Minibinder mutations at the surface of a GNAT family N-acetyltransferase

The binder covers a patch of strands and loops, bordered by helices, on a GNAT family N-acetyltransferase from Streptomycetaceae. This surface mixes hydrophobic and charged side chains with exposed backbone. All structures and binding effects here are computed estimates that only experiments could confirm.

Target sequence: MDYTLHRVRADDWRQCRSIRLQMLEDTPLAYLETVEEALRHPESEWRFRASRSAGPGNIGVAAAGPDGTWVGTMSGFLSAPGTAKLVSVWLHPGHRGPEGGAAGLMLDEIVRWAREDNAADRLVLLVHEDNHRAIAFYRRSGFTPTGHTEPYPLDESSSEIEMELPLRPAP

Starting minibinder, 76 residues: MDLINILEKAMKKYMDPELAEKMVEEIRKEYPDDQNTAAVILELFEKYMKKHGVTDPEKEKKITEEFDKRLNRYYS

Each candidate is made by mutating the parent, the best binder so far.

The first candidate combines N36L and D68W. Binder loop residue Asn36 hydrogen-bonds through its backbone to target Asn58, while Asp68, in helix 4, forms a salt bridge with target Lys85 near target Glu150. The predicted interaction suffers greatly. No reliable binding arrangement emerges; losing the charge pair may contribute, but the two mutations cannot be judged separately.

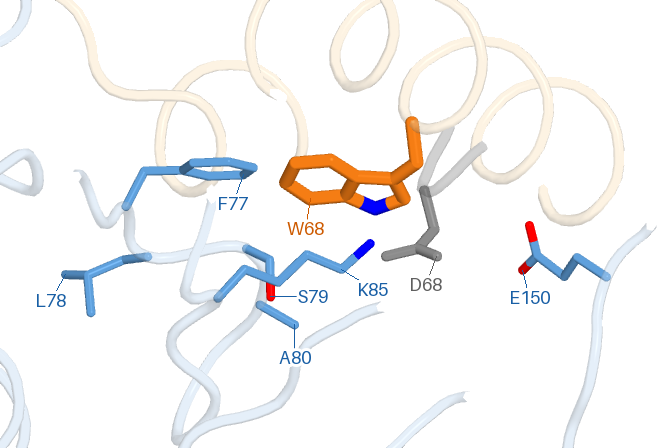
D68W near target Phe77, Lys85 and Glu150, with the old side chain gray, the new one orange and target residues blue. Each close-up shows one of several predicted models, with close polar atoms joined by dashes; the text counts only contacts that most of the models share.

L71F alters a helix 4 leucine that rests against target Phe77. The modelled grip loosens sharply. The binder sits differently, with the new ring against target Arg49 and Arg52, suggesting that phenylalanine does not fit the space leucine occupies.

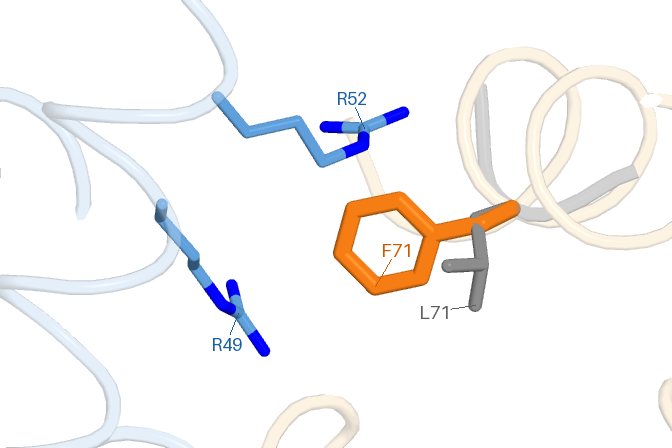
L71F with target Arg49 and Arg52.

E43I and Y75R replace helix 3 Glu43, which touches target Pro81, and helix 4 Tyr75, which lies against target Arg52, Asn58 and Phe77 and hydrogen-bonds to that asparagine. Assessed computationally, this binder falls far short of the parent. Its placement is uncertain, perhaps partly because arginine brings positive charge close to target Arg52.

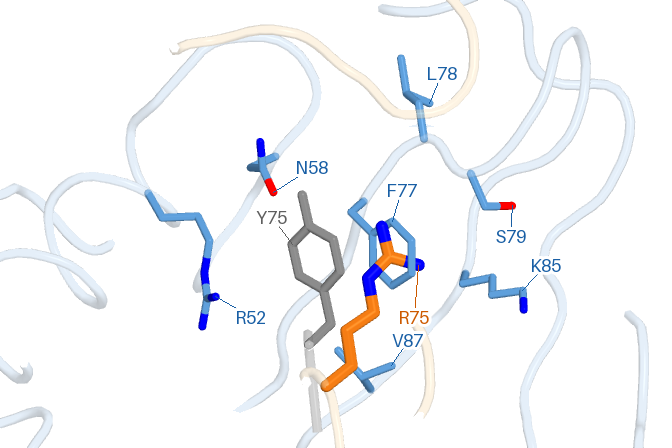
Y75R among target Arg52, Asn58 and Phe77.

N5D adds a negative charge in helix 1, where Asn5 has no lasting target contact. Carrying N5D, the binder is expected to attach about as firmly as before. The aspartate makes no lasting contact either, which probably explains the result, and the mutation is not kept.

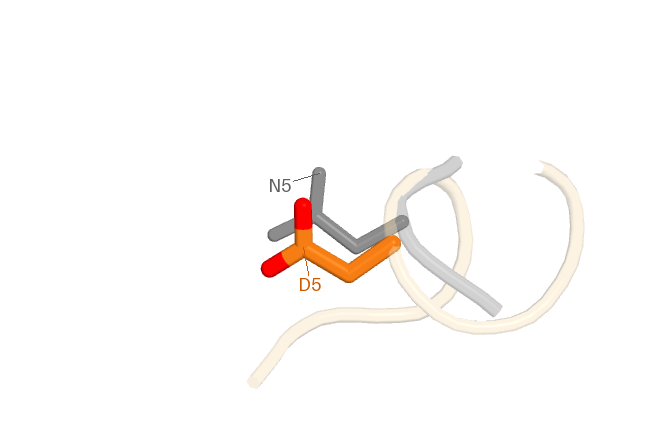
N5D, with no target residue near enough to draw.

A39F is paired with N72V. Binder Ala39, in helix 3, nestles against target Leu78, Ala80 and Pro81, sharing a backbone hydrogen bond with the leucine; helix 4 Asn72 hydrogen-bonds to target Lys85. The variant loses much of its predicted affinity. Both bonds disappear, the valine only grazes the target, and binder Leu42 and Glu43 lose their packing. The ring may wedge helix 3 away, though its effect is not isolated.

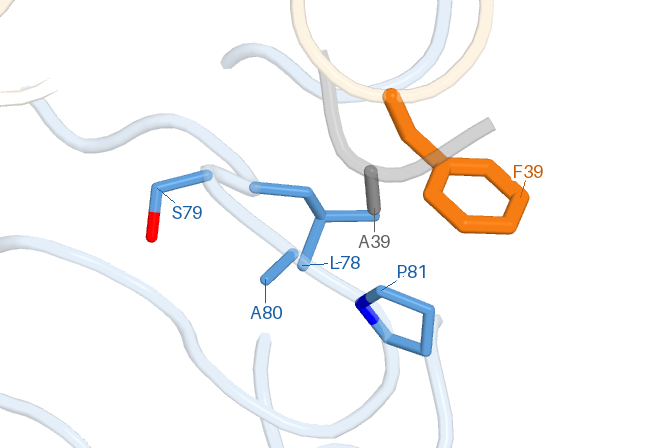
A39F beside target Leu78, Ala80 and Pro81.

T37F replaces a loop threonine that hydrogen-bonds to the backbone of target Pro56. It makes computed binding much weaker. The ring meets target Pro56, Gly57 and Leu78, but the bond is gone, as is the packing of binder Ala39 against target Pro81 and binder Tyr75 against target Asn58. Bulk here seems to disturb the wider fit.

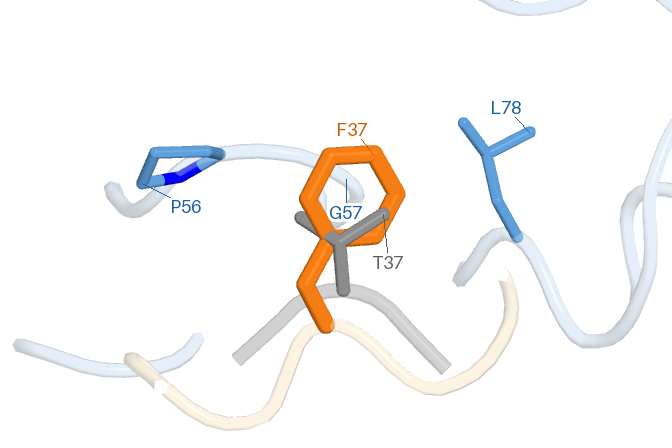
T37F with target Pro56, Gly57 and Leu78.

Y75M removes the tyrosine that contacts target Arg52, Asn58 and Phe77. The modelled interaction suffers. Methionine still reaches target Arg52 and Phe77, and its backbone bonds to target Ser88, but it loses both packing and hydrogen bonding with target Asn58. A flexible hydrophobic chain apparently does only part of tyrosine's job.

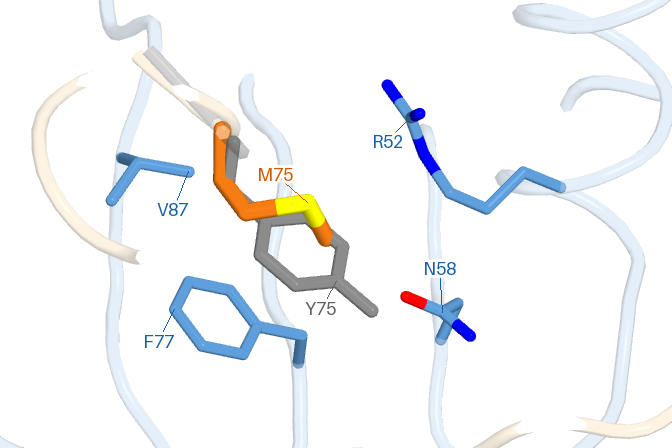
Y75M among target Arg52, Asn58, Phe77 and Val87.

Y75E and S76Q change that same tyrosine and the binder's terminal serine, whose backbone hydrogen-bonds to target Arg20. The predicted grip loosens greatly. There is no dependable model of the complex, but charged glutamate is plausibly a poor substitute for a ring beside target Phe77.

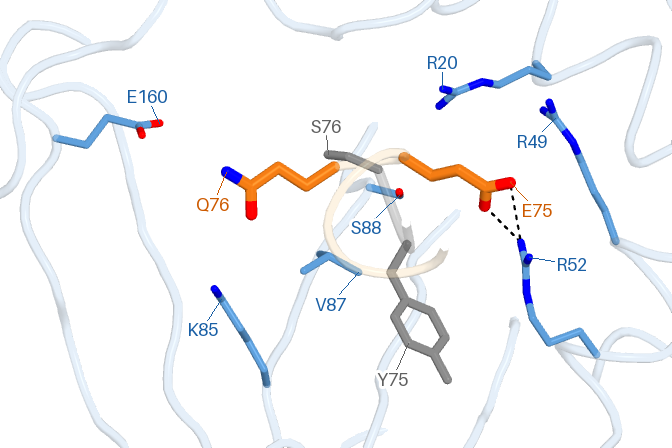
Y75E and S76Q near target Arg20, Arg52 and Ser88.

T37R with Y75L replaces the side chains that hydrogen-bond to target Pro56 and Asn58, respectively. In the predictions, this binder underperforms the parent by a wide margin. It docks differently: binder Arg37 bonds to the backbone of target Arg40 and touches target Pro42, while binder Leu75 meets target Arg20 and Arg49. The original side chains may help fix the binder's orientation.

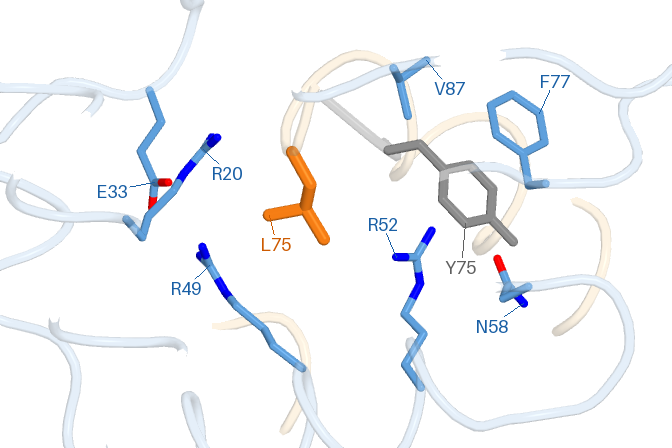
Y75L with target Arg20, Arg49, Asn58 and Phe77.

A38K and L71M alter helix 3 Ala38, which touches target Ser79, and the leucine against target Phe77. Carrying both, the binder is expected to attach far less firmly. No clear docking position is found. A long, charged lysine may not fit where alanine sits, although methionine could also contribute.

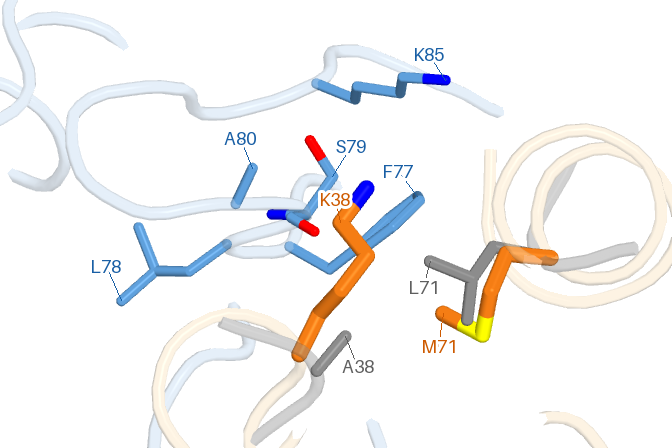
A38K and L71M near target Phe77, Ser79 and Lys85.

A38I and L42F enlarge two helix 3 residues that lie against target Ser79 and Ala80, respectively. The variant loses substantial predicted affinity. Its contacts cannot be assigned reliably, but added bulk on successive turns could keep the helix from approaching closely.

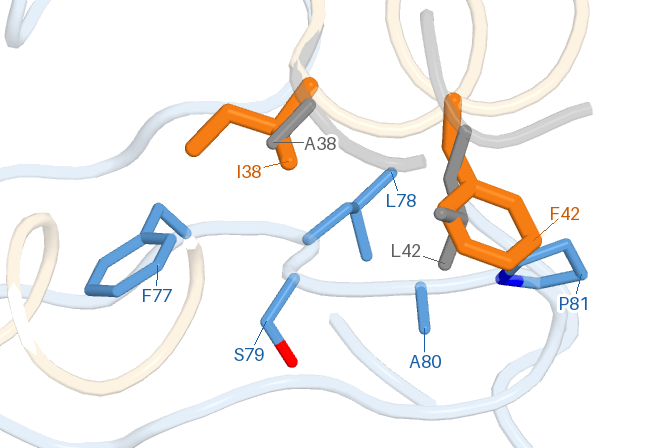
A38I and L42F beside target Ser79, Ala80 and Pro81.

D68A and Y75F remove the carboxylate paired with target Lys85 and the hydroxyl available to target Asn58. Together they make modelled binding much weaker. The alanine has no steady partner, while the phenylalanine contacts target Arg52, Phe77 and Val87 and bonds through its backbone to target Ser88. These contacts apparently cannot offset the combined loss of the salt bridge and the bond to target Asn58.

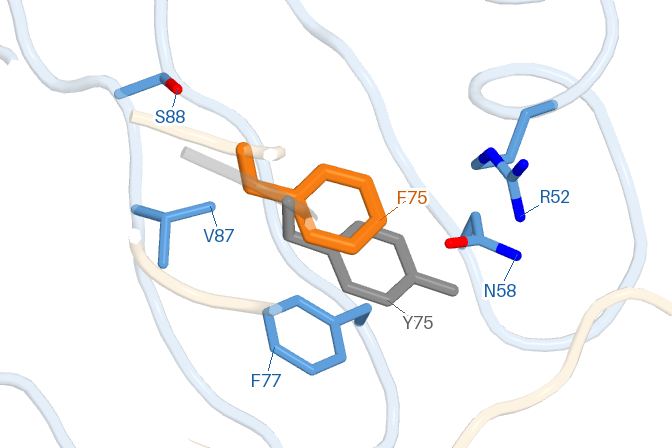
Y75F among target Arg52, Asn58, Phe77, Val87 and Ser88.

D33E and D34Q change two binder loop aspartates, neither in steady contact with the target. The predicted interaction benefits, and this candidate becomes the parent. Neither new residue makes steady contact, and binder Tyr74 loses its backbone bond to target Arg52, so the contacts do not explain the gain. A change in loop shape or charge is one possibility.

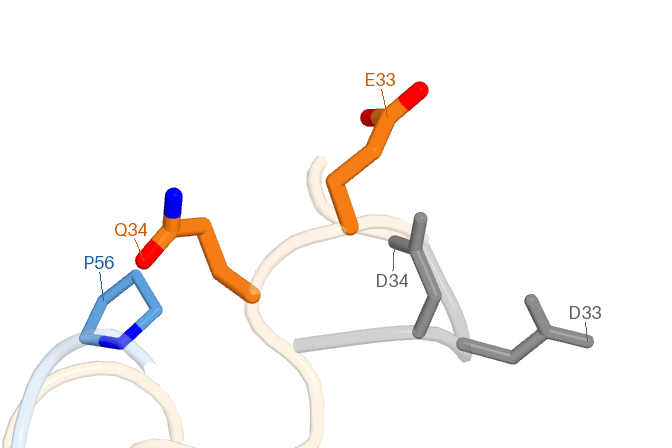
D33E and D34Q with target Pro56.

T37S and L71T shrink binder Thr37, which in this parent bonds to target Pro56 and touches target Gly57, and binder Leu71, now against target Phe77 and Ser79. The computed grip loosens drastically. No trustworthy arrangement results. Serine retains a hydroxyl, so lost hydrophobic surface at either position is a plausible cause.

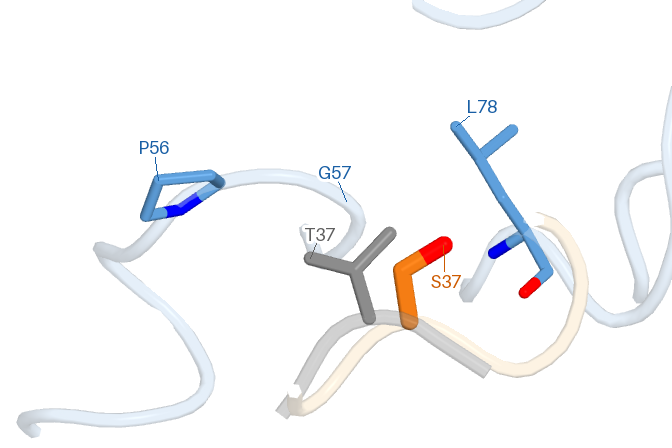
T37S near target Pro56, Gly57 and Leu78.

F67I replaces a helix 4 phenylalanine with no persistent target contact. On computed binding, the candidate trails the parent badly. Isoleucine makes no persistent contact either, yet binder Thr37 and Tyr75 lose their bonds to target Pro56 and Asn58, despite new contacts elsewhere. The ring may support the fold that positions them.

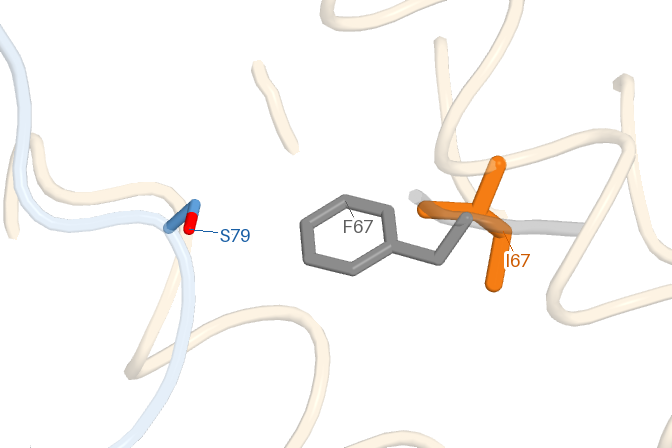
F67I with target Ser79.

N72K puts a positive charge where binder Asn72 hydrogen-bonds to target Lys85 and touches target Leu126. Carrying it, the binder is predicted to attach much less firmly. The lysine trades those contacts for salt bridges with target Glu150 and Glu160, and binder Arg73 gains one with target Glu37. Such charge pairs compete with water and may be worth less than asparagine's close fit.

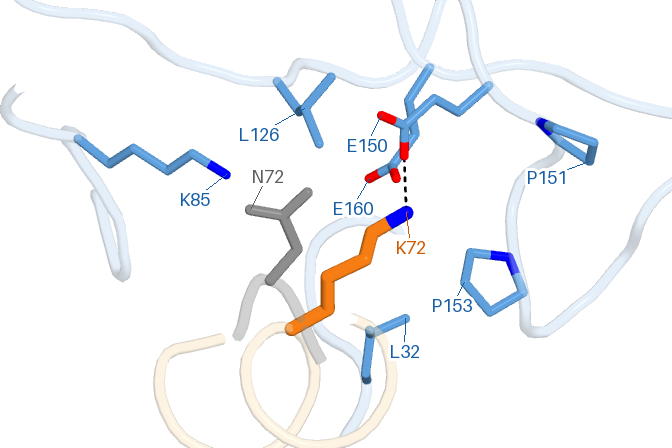
N72K among target Lys85, Leu126, Glu150 and Glu160.

T37N puts an amide in place of the threonine that bonds to target Pro56 and touches target Gly57. The variant gains predicted affinity and becomes the parent. Binder Asn37 rests against target Pro56 without the hydrogen bond, and binder Asn36 now reaches target Phe48. The bond is thus dispensable here; a compact polar residue may let the loop settle in a way phenylalanine does not.

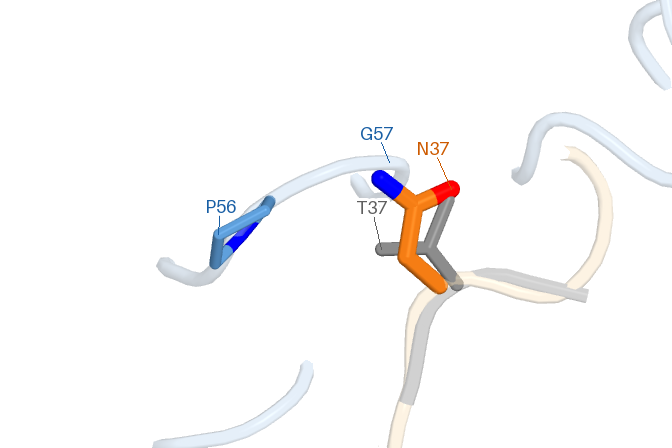
T37N beside target Pro56 and Gly57.

L3K and L19I change leucines in helices 1 and 2 that have no steady target partners. They make predicted binding much weaker. The lysine pairs with target Glu45 but lies near positively charged target Arg49, while the isoleucine finds no partner. The binder shifts, losing contacts from its Asn36, Asn72 and Tyr74, perhaps because of the new charge or altered internal packing.

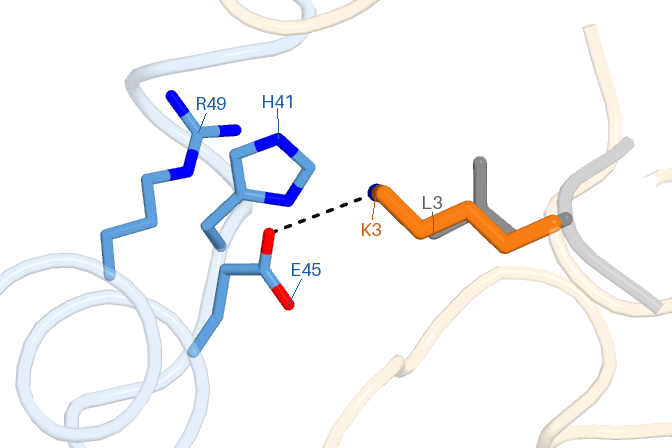
L3K with target His41, Glu45 and Arg49.

The best design overall carries D33E, D34Q and T37N, and is predicted to bind far better than the start, with a confidently modelled interface.

Final sequence: MDLINILEKAMKKYMDPELAEKMVEEIRKEYPEQQNNAAVILELFEKYMKKHGVTDPEKEKKITEEFDKRLNRYYS

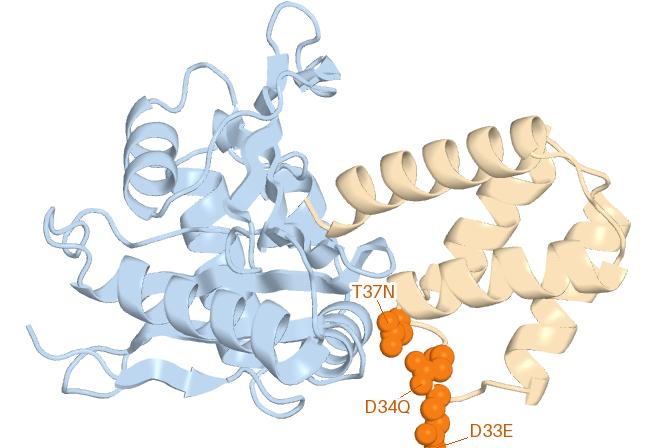
The whole final complex, with the target pale blue, the binder pale orange and the D33E, D34Q and T37N side chains as orange spheres.

The predictions favor an interface carried by binder helices 3 and 4 and their adjoining loops. Helix 3 appears to need small residues at 38 and 39, allowing a backbone bond to target Leu78, with binder Leu42 and Glu43 against target Ala80 and Pro81. On helix 4, the favored set is acidic Asp68 and neutral, polar Asn72 facing target Lys85, aliphatic Leu71 against target Phe77, and Tyr75 offering both a ring and a hydrogen bond to target Asn58. Several of these preferences rest only on paired mutations.

The predicted gains come from the loop before helix 3, with Glu33 and Gln34 together and a compact, polar asparagine at 37. The predictions argue against bulky residues at binder positions 37 to 39, a phenylalanine at 71, a lysine at 72 and replacement of Tyr75, and they caution against changing hydrophobic residues such as binder Phe67 that may support the interface from behind.